# An antibody Fv interface with a Paenibacillus helix-turn-helix regulator

The target was a helix-turn-helix transcriptional regulator from Paenibacillus: MRVDRLLSMLLIISGKGAVTGKELAEHFEVSLRTIYRDIEKISEAGIPIASSSGKGGGYYIMDSYNISSLFLNRMRLIRL

The starting binder was an antibody Fv: VH: QVQLQESGPGLVKPSQTLSLTCSFSGFSLPKDGPAVGWIRQPSGKGLEWLAYIIYGRPPVYNPSLKSRLTISKDTSKNQVSLKITSVTAADTAVYFCARVKHQYFAYWGQGTLVTVSS VL: DIQMTQSTSSLSASVGDRVTITCRASQRIDEKLAWYQQKPGKAVKLLIYYADMLQSGVPSRFSGSGSGTDYTLTISSLQQEDFATYFCQQHYSTPLTFGQGTKLEIK

Co-folded model of the target and the binder:
Amino acid sequence: MRVDRLLSMLLIISGKGAVTGKELAEHFEVSLRTIYRDIEKISEAGIPIASSSGKGGGYYIMDSYNISSLFLNRMRLIRL
Amino acid sequence: QVQLQESGPGLVKPSQTLSLTCSFSGFSLPKDGPAVGWIRQPSGKGLEWLAYIIYGRPPVYNPSLKSRLTISKDTSKNQVSLKITSVTAADTAVYFCARVKHQYFAYWGQGTLVTVSS
Amino acid sequence: DIQMTQSTSSLSASVGDRVTITCRASQRIDEKLAWYQQKPGKAVKLLIYYADMLQSGVPSRFSGSGSGTDYTLTISSLQQEDFATYFCQQHYSTPLTFGQGTKLEIK
Repeated sequence: MRVDRLLSMLLIISGKGAVTGKELAEHFEVSLRTIYRDIEKISEAGIPIASSSGKGGGYYIMDSYNISSLFLNRMRLIRL
Repeated sequence: QVQLQESGPGLVKPSQTLSLTCSFSGFSLPKDGPAVGWIRQPSGKGLEWLAYIIYGRPPVYNPSLKSRLTISKDTSKNQVSLKITSVTAADTAVYFCARVKHQYFAYWGQGTLVTVSS
Repeated sequence: DIQMTQSTSSLSASVGDRVTITCRASQRIDEKLAWYQQKPGKAVKLLIYYADMLQSGVPSRFSGSGSGTDYTLTISSLQQEDFATYFCQQHYSTPLTFGQGTKLEIK
């Protein structure tokens, strides 16, 4: 597991509001499969990530997630 | 453990409104909760997605039934409801609710049969 | 709308056989393909999501593959309890759509 990529993904998704798997794959220069596995790992860490389809859709973090939870979930991601 | 259970009227007369309730446990629909959706299956036929609702987002409906469907939530009771207006015999089916993750259905209820008949 | 086609409605196999069930999408779906198992009197069970990711609690004899428009579910060594109907579903865009199902009968 690459903790730096997972944390960077969370920051990008949080900052942009919604980001597609293809956009993440291009940004990190990894396969789309790697992005799907990363999303699953983020979900396993208890981070409330969701997705929507259509124009402007993609992966997003539910509105109630806050920055202090990020540090706790970083510890869970490290354990993965 | 995630569990979902449908409840419904069993029998509904044509032109009436069909009301279904999904009760679930092991997750919740707060602002950061997962989606719940509805799928139906007429006897001997395939599966048809009806709607899902994600907390904090507008409901999403199958456009083939959009004017007849209303999905709503009660987060305090961990319940999601579906209404279908103006039912006909074509609405006879087993109705399932399911926990939706990334637009796939991770956990399903057992289903409840609704028959539309005079 | 994305139409999902399972060309085989029914197939028969024996315990121990390797079984492959196919599903075709009417357009590319970026491997956002799920597989479900339905048995009479039981809740529908998710097997596979994102084309090849195994749902927790699903036996490892189940696997998924595919890309673009063509996807498969494979059961590597068929067991008696695998008698069921199998549906594919695209989770790429709404309206969410299912294949017609493939009934697996065990000889």

The site comprised a helical face around Tyr36 and Glu40, strands bearing Ile49 to Ser51, Tyr59 and Tyr60, and loops around Ser53 and Met62. Binder residues are marked VH or VL, and unmarked residues belong to the target. Numbering is sequential along each chain and follows no antibody scheme.

All structures and effects on binding were computed, and none was measured. Each variant was compared with the reference, the highest-ranking design up to that point.

## The Ser53 loop and the helical face

The first variant changed VL Ser93 to Asp, in CDR-L3, where the serine had only grazed Ser53. It ranked higher than the starting design and became the reference. The aspartate formed a hydrogen bond to Ser53, suggesting that a longer side chain with a good acceptor reached this loop more easily.

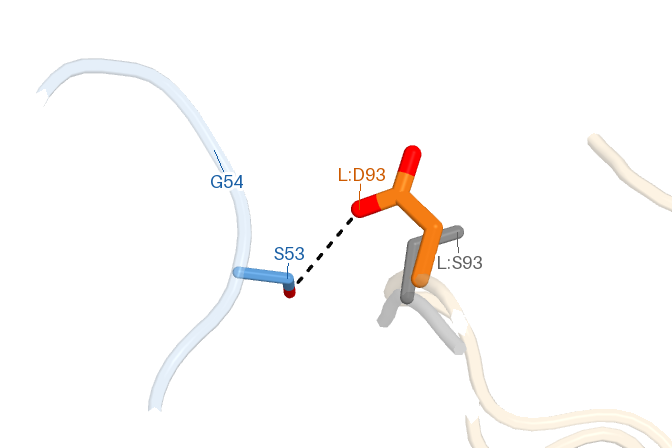
VL Ser93 to Asp beside Ser53 and Gly54, with the old side chain in gray, the new one in orange and target residues in blue. Throughout, dashed lines are the polar contacts of just the one model drawn; the text follows the consensus of the predictions, so the two can differ.

The mutation of VL Tyr49 to Ser replaced a framework residue that had lain against Glu40 and hydrogen-bonded to it. This variant ranked lower. Serine hardly reached Glu40, and new contacts elsewhere apparently did not compensate: hydrogen bonds from VH His102 to Ser43 and from VH Tyr104 to Glu40, and packing of VL Tyr50 against Glu40.

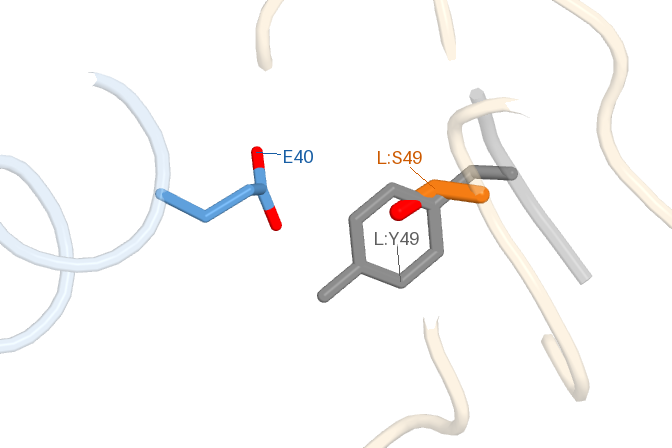
VL Tyr49 to Ser, shown with target Glu40.

In CDR-L1, VL Asp30 formed a salt bridge with Lys22, rested against Leu32 and made a backbone hydrogen bond to Tyr36. Changing VL Asp30 to Tyr lowered the ranking. The Leu32 contact and the backbone bond survived, leaving the lost charge pair as the likeliest cause.

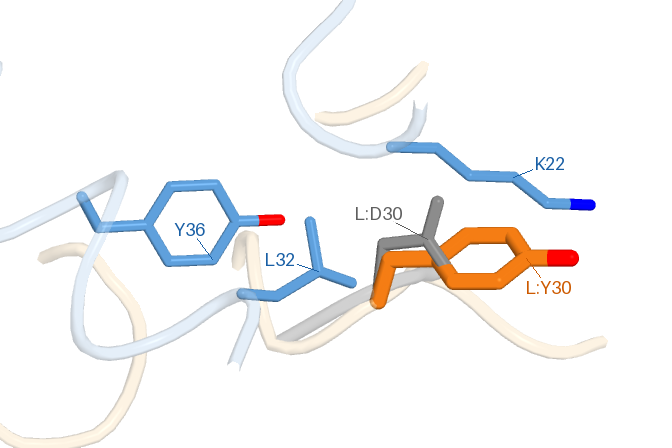
VL Asp30 to Tyr, with target Lys22, Leu32 and Tyr36.

## The Met62 edge and the Lys22–Leu32 patch

The next variant changed VH Tyr55 to Arg, in CDR-H2, where the ring had leaned on Met62. It ranked about level with the reference and was not retained. Arginine found no lasting partner on the target, while VH Asp32 gained a hydrogen bond to Ser64 and VL Tyr49 lost its bond to Glu40. These changes may have offset one another, or the ring may have contributed little.

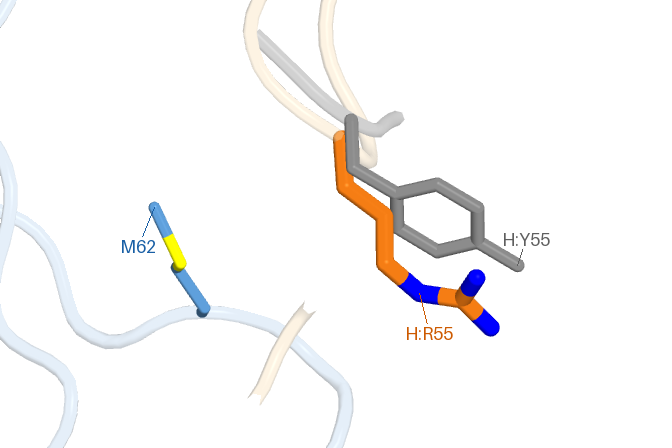
VH Tyr55 to Arg, shown with target Met62.

The mutation of VL Asp30 to Phe again replaced the residue contacting Lys22, Leu32 and Tyr36. The variant ranked far lower. Only the backbone bond to Tyr36 remained, so losing the Leu32 contact along with the salt bridge may explain why it fared worse than tyrosine.

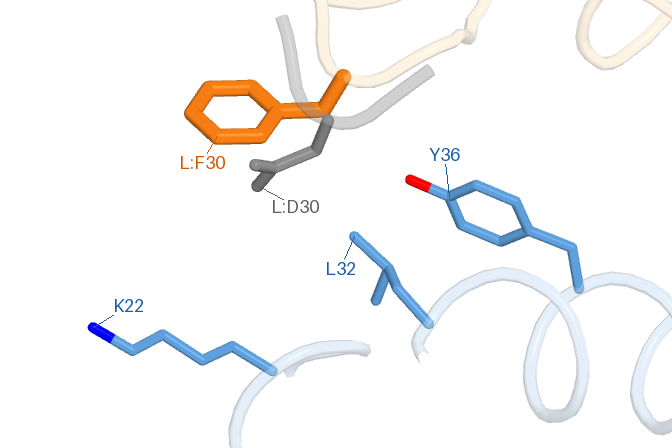
VL Asp30 to Phe, with target Lys22, Leu32 and Tyr36.

Changing VL Asp30 to Leu put an aliphatic side chain among the same partners. This design ranked lower than the reference. Like tyrosine, leucine preserved the Leu32 packing and the backbone bond, and it probably suffered from having no charge to pair with Lys22.

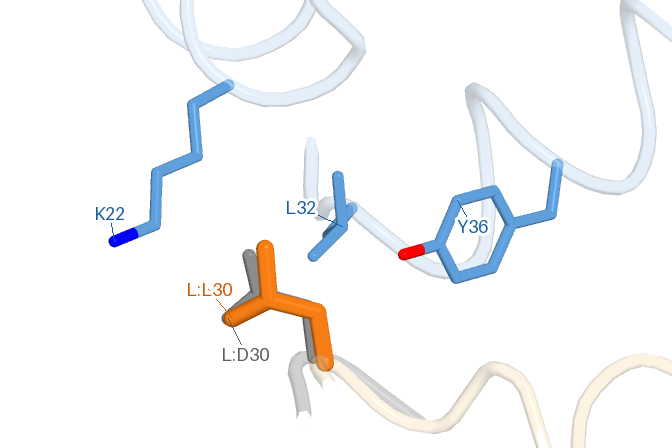
VL Asp30 to Leu, with target Lys22, Leu32 and Tyr36.

## Tyr36, Tyr59 and the strands

VL Tyr50, in CDR-L2, lay against Tyr36 and hydrogen-bonded to Tyr59, spanning helix and strand. With the mutation of VL Tyr50 to Ile, the design ranked far lower. The complex could not be modelled with confidence, so no new contacts could be assigned. Isoleucine lacks both the ring and the hydroxyl, and either loss could have mattered.

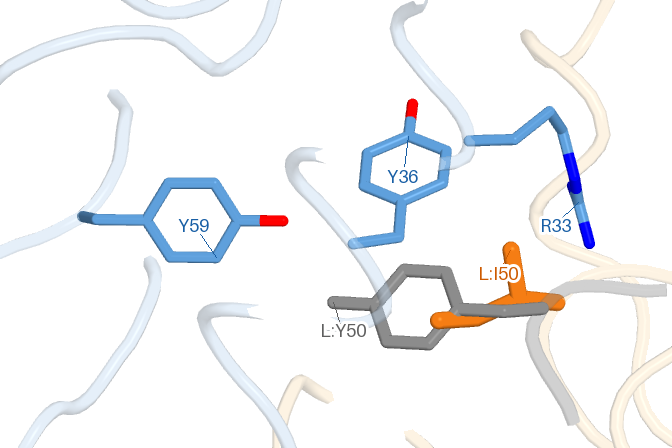
VL Tyr50 to Ile, with target Arg33, Tyr36 and Tyr59.

The change of VH His102 to Ser, in CDR-H3, replaced a ring that had nestled among Ile39, Ile49, Ala50 and Tyr59 and hydrogen-bonded to Ser51. A lower ranking followed. Serine made only glancing contact with Ser51 and Tyr59, and was presumably too small to cover this largely nonpolar patch.

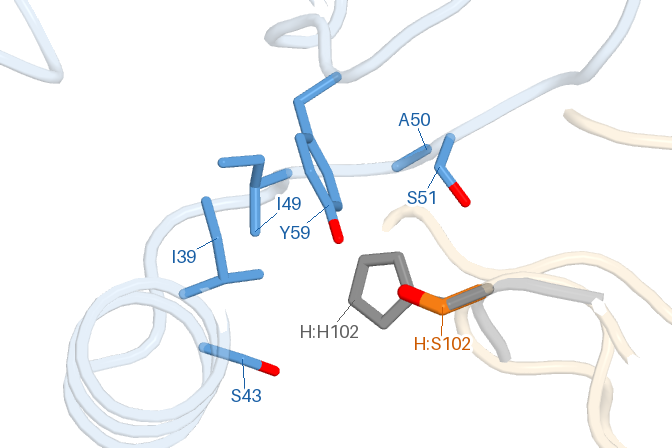
VH His102 to Ser, with target Ile39, Ser43, Ile49, Ala50, Ser51 and Tyr59.

## Around Ser53, Leu32 and Met62

The mutation of VL Tyr92 to Phe removed the hydroxyl from a CDR-L3 residue that merely brushed Ser53. The ranking was essentially unchanged, and the reference was kept. Phenylalanine made the same faint contact, suggesting that the hydroxyl had added little.

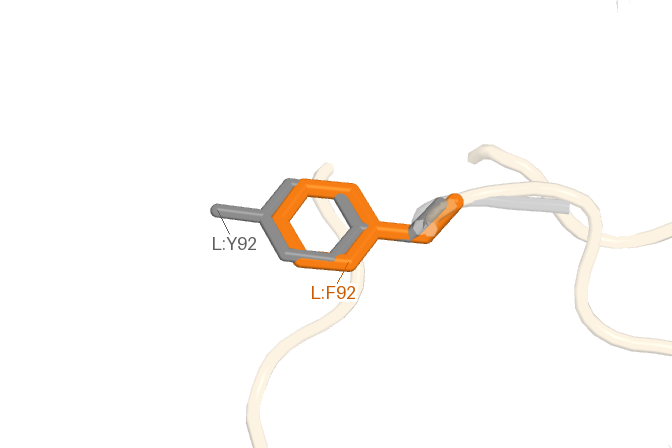
VL Tyr92 to Phe, with no target residue near enough to be drawn.

Changing VL Asp30 to Ile introduced a beta-branched residue where aspartate had met Lys22, Leu32 and Tyr36. This variant ranked far lower. As with phenylalanine, only the backbone bond persisted. Every replacement at this position had thus lost the salt bridge, and those that also lost Leu32 fell furthest, consistent with contributions from both charge and fit.

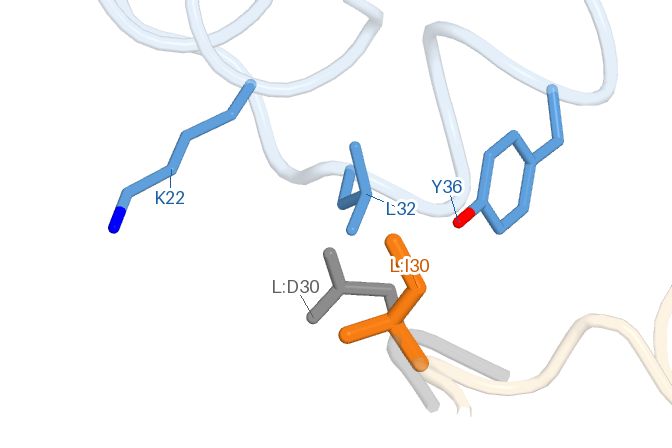
VL Asp30 to Ile, with target Lys22, Leu32 and Tyr36.

The mutation of VH Tyr55 to Trp enlarged the ring that had rested on Met62. The variant ranked alongside the reference and was not carried forward. Tryptophan only skimmed Met62, which, together with the arginine result, implied that close packing from this position was dispensable.

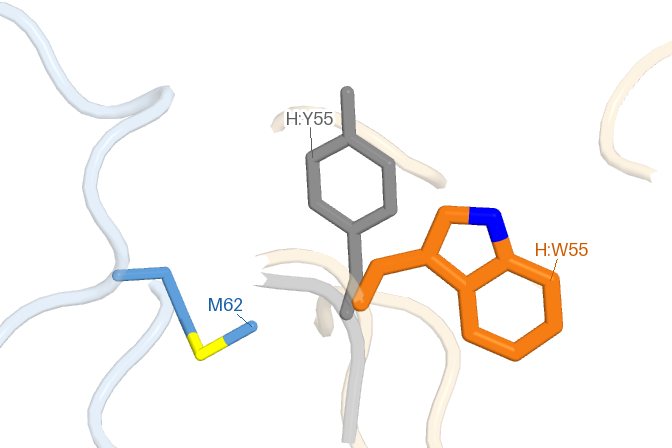
VH Tyr55 to Trp, shown with target Met62.

## The Ser51–Lys55 segment and Arg33

In CDR-H3, VH Gln103 hydrogen-bonded to Ser53. The variant changing VH Gln103 to His ranked higher and became the reference, with VL Asp93 still in place. Histidine itself touched Ser51, Ser52 and Ser53 only lightly. However, VL Tyr92 now packed against Lys55, VL Asp52 packed against Arg33, and VL Asp93 exchanged its bond to Ser53 for one to the Lys55 backbone. The benefit may therefore have come from a wider settling of the interface.

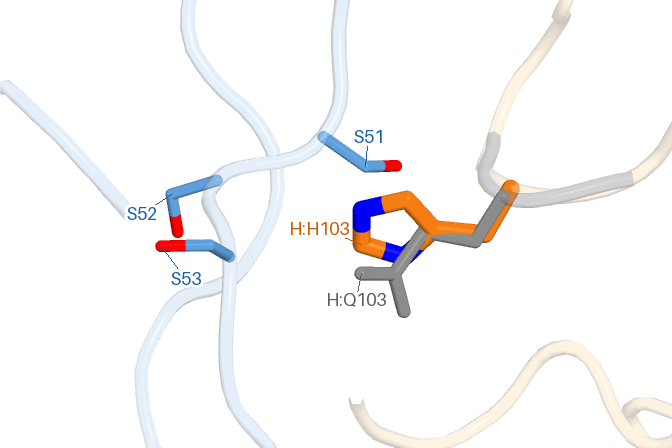
VH Gln103 to His, with target Ser51, Ser52 and Ser53.

On that background, the mutation of VL Asp52 to Gly removed a CDR-L2 side chain that had packed against Arg33 and formed a salt bridge with it. The design ranked higher and replaced the reference. Glycine had no persistent target contact, and VH His103 gained a hydrogen bond to the Ser52 backbone. Meanwhile, VL Asp30 lost its salt bridge to Lys22, and VL Asp93 its bond to the Lys55 backbone. These contacts did not readily explain the gain, and they suggested that the Lys22 bridge was not needed in every background.

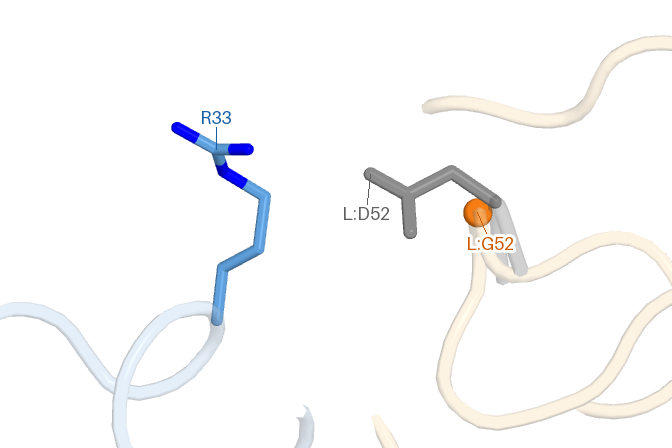
VL Asp52 to Gly, shown with target Arg33.

## CDR-L1 and CDR-H1

VL Glu31 lay in marginal contact with Leu32, Arg33 and Tyr36. Changing VL Glu31 to Tyr gave a variant that ranked far lower. The Fv was modelled in a different pose, with the tyrosine against Pro48 and Met62. The result thus probably reflected loss of the previous arrangement more than any single contact.

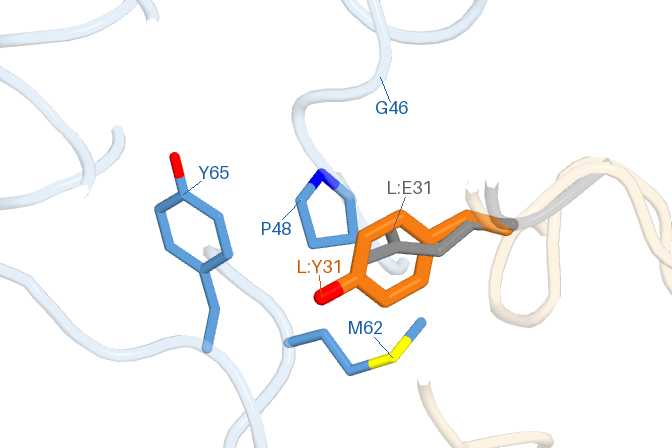
VL Glu31 to Tyr, with the old binder laid onto the new pose beside target Gly46, Pro48, Met62 and Tyr65.

The mutation of VH Pro34 to Gly altered a CDR-H1 residue with no sustained target contact. It left the ranking about where it had been, and proline was kept. Glycine did not engage the target either, which probably accounted for the lack of effect.

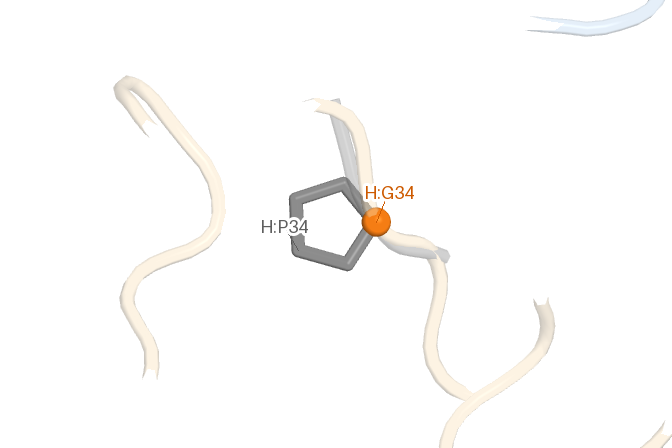
VH Pro34 to Gly, with no target residue near enough to be drawn.

## The resulting interface

The best design combined VL Ser93 to Asp, VH Gln103 to His and VL Asp52 to Gly. It ranked far higher than the start, and its interface was predicted with confidence.

Its sequence was: VH: QVQLQESGPGLVKPSQTLSLTCSFSGFSLPKDGPAVGWIRQPSGKGLEWLAYIIYGRPPVYNPSLKSRLTISKDTSKNQVSLKITSVTAADTAVYFCARVKHHYFAYWGQGTLVTVSS VL: DIQMTQSTSSLSASVGDRVTITCRASQRIDEKLAWYQQKPGKAVKLLIYYAGMLQSGVPSRFSGSGSGTDYTLTISSLQQEDFATYFCQQHYDTPLTFGQGTKLEIK

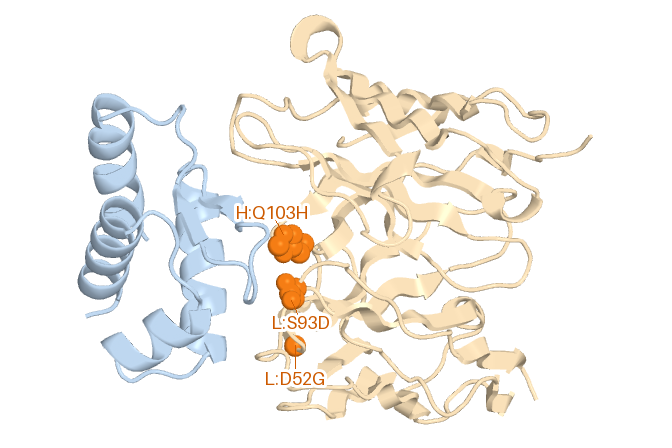
The whole final complex, with the target in pale blue, the binder in pale orange and the side chains that differ from the start as orange spheres.

In this model, VL Lys32, VL Tyr50 and VL Met53 gathered around Tyr36, while VH Ile54 and VH Arg57 lay against Met62 and Tyr60, respectively. VH His103, VL Thr94, VL Tyr92 and VL Lys32 hydrogen-bonded to the backbone of the Ser52–Gly57 loop. VL Asp93 now rested against Lys55, so its original bond to Ser53 was not part of the final interface.

Overall, the predictions favored rings able both to pack and to hydrogen-bond: tyrosine at VL 50 for Tyr36 and Tyr59, tyrosine at VL 49 for Glu40, and histidine at VH 102 for the strands. They preferred aspartate at VL 30 to every hydrophobic or aromatic replacement tried, and aspartate at VL 93 and histidine at VH 103 beside the target loop. At VL 52 they favored glycine over an acidic partner for Arg33, whereas VH 55, VH 34 and VL 92 tolerated the mutations tested without benefit. The changes to avoid, on these predictions, were replacing the central rings with smaller side chains, making VL 30 hydrophobic, and placing tyrosine at VL 31.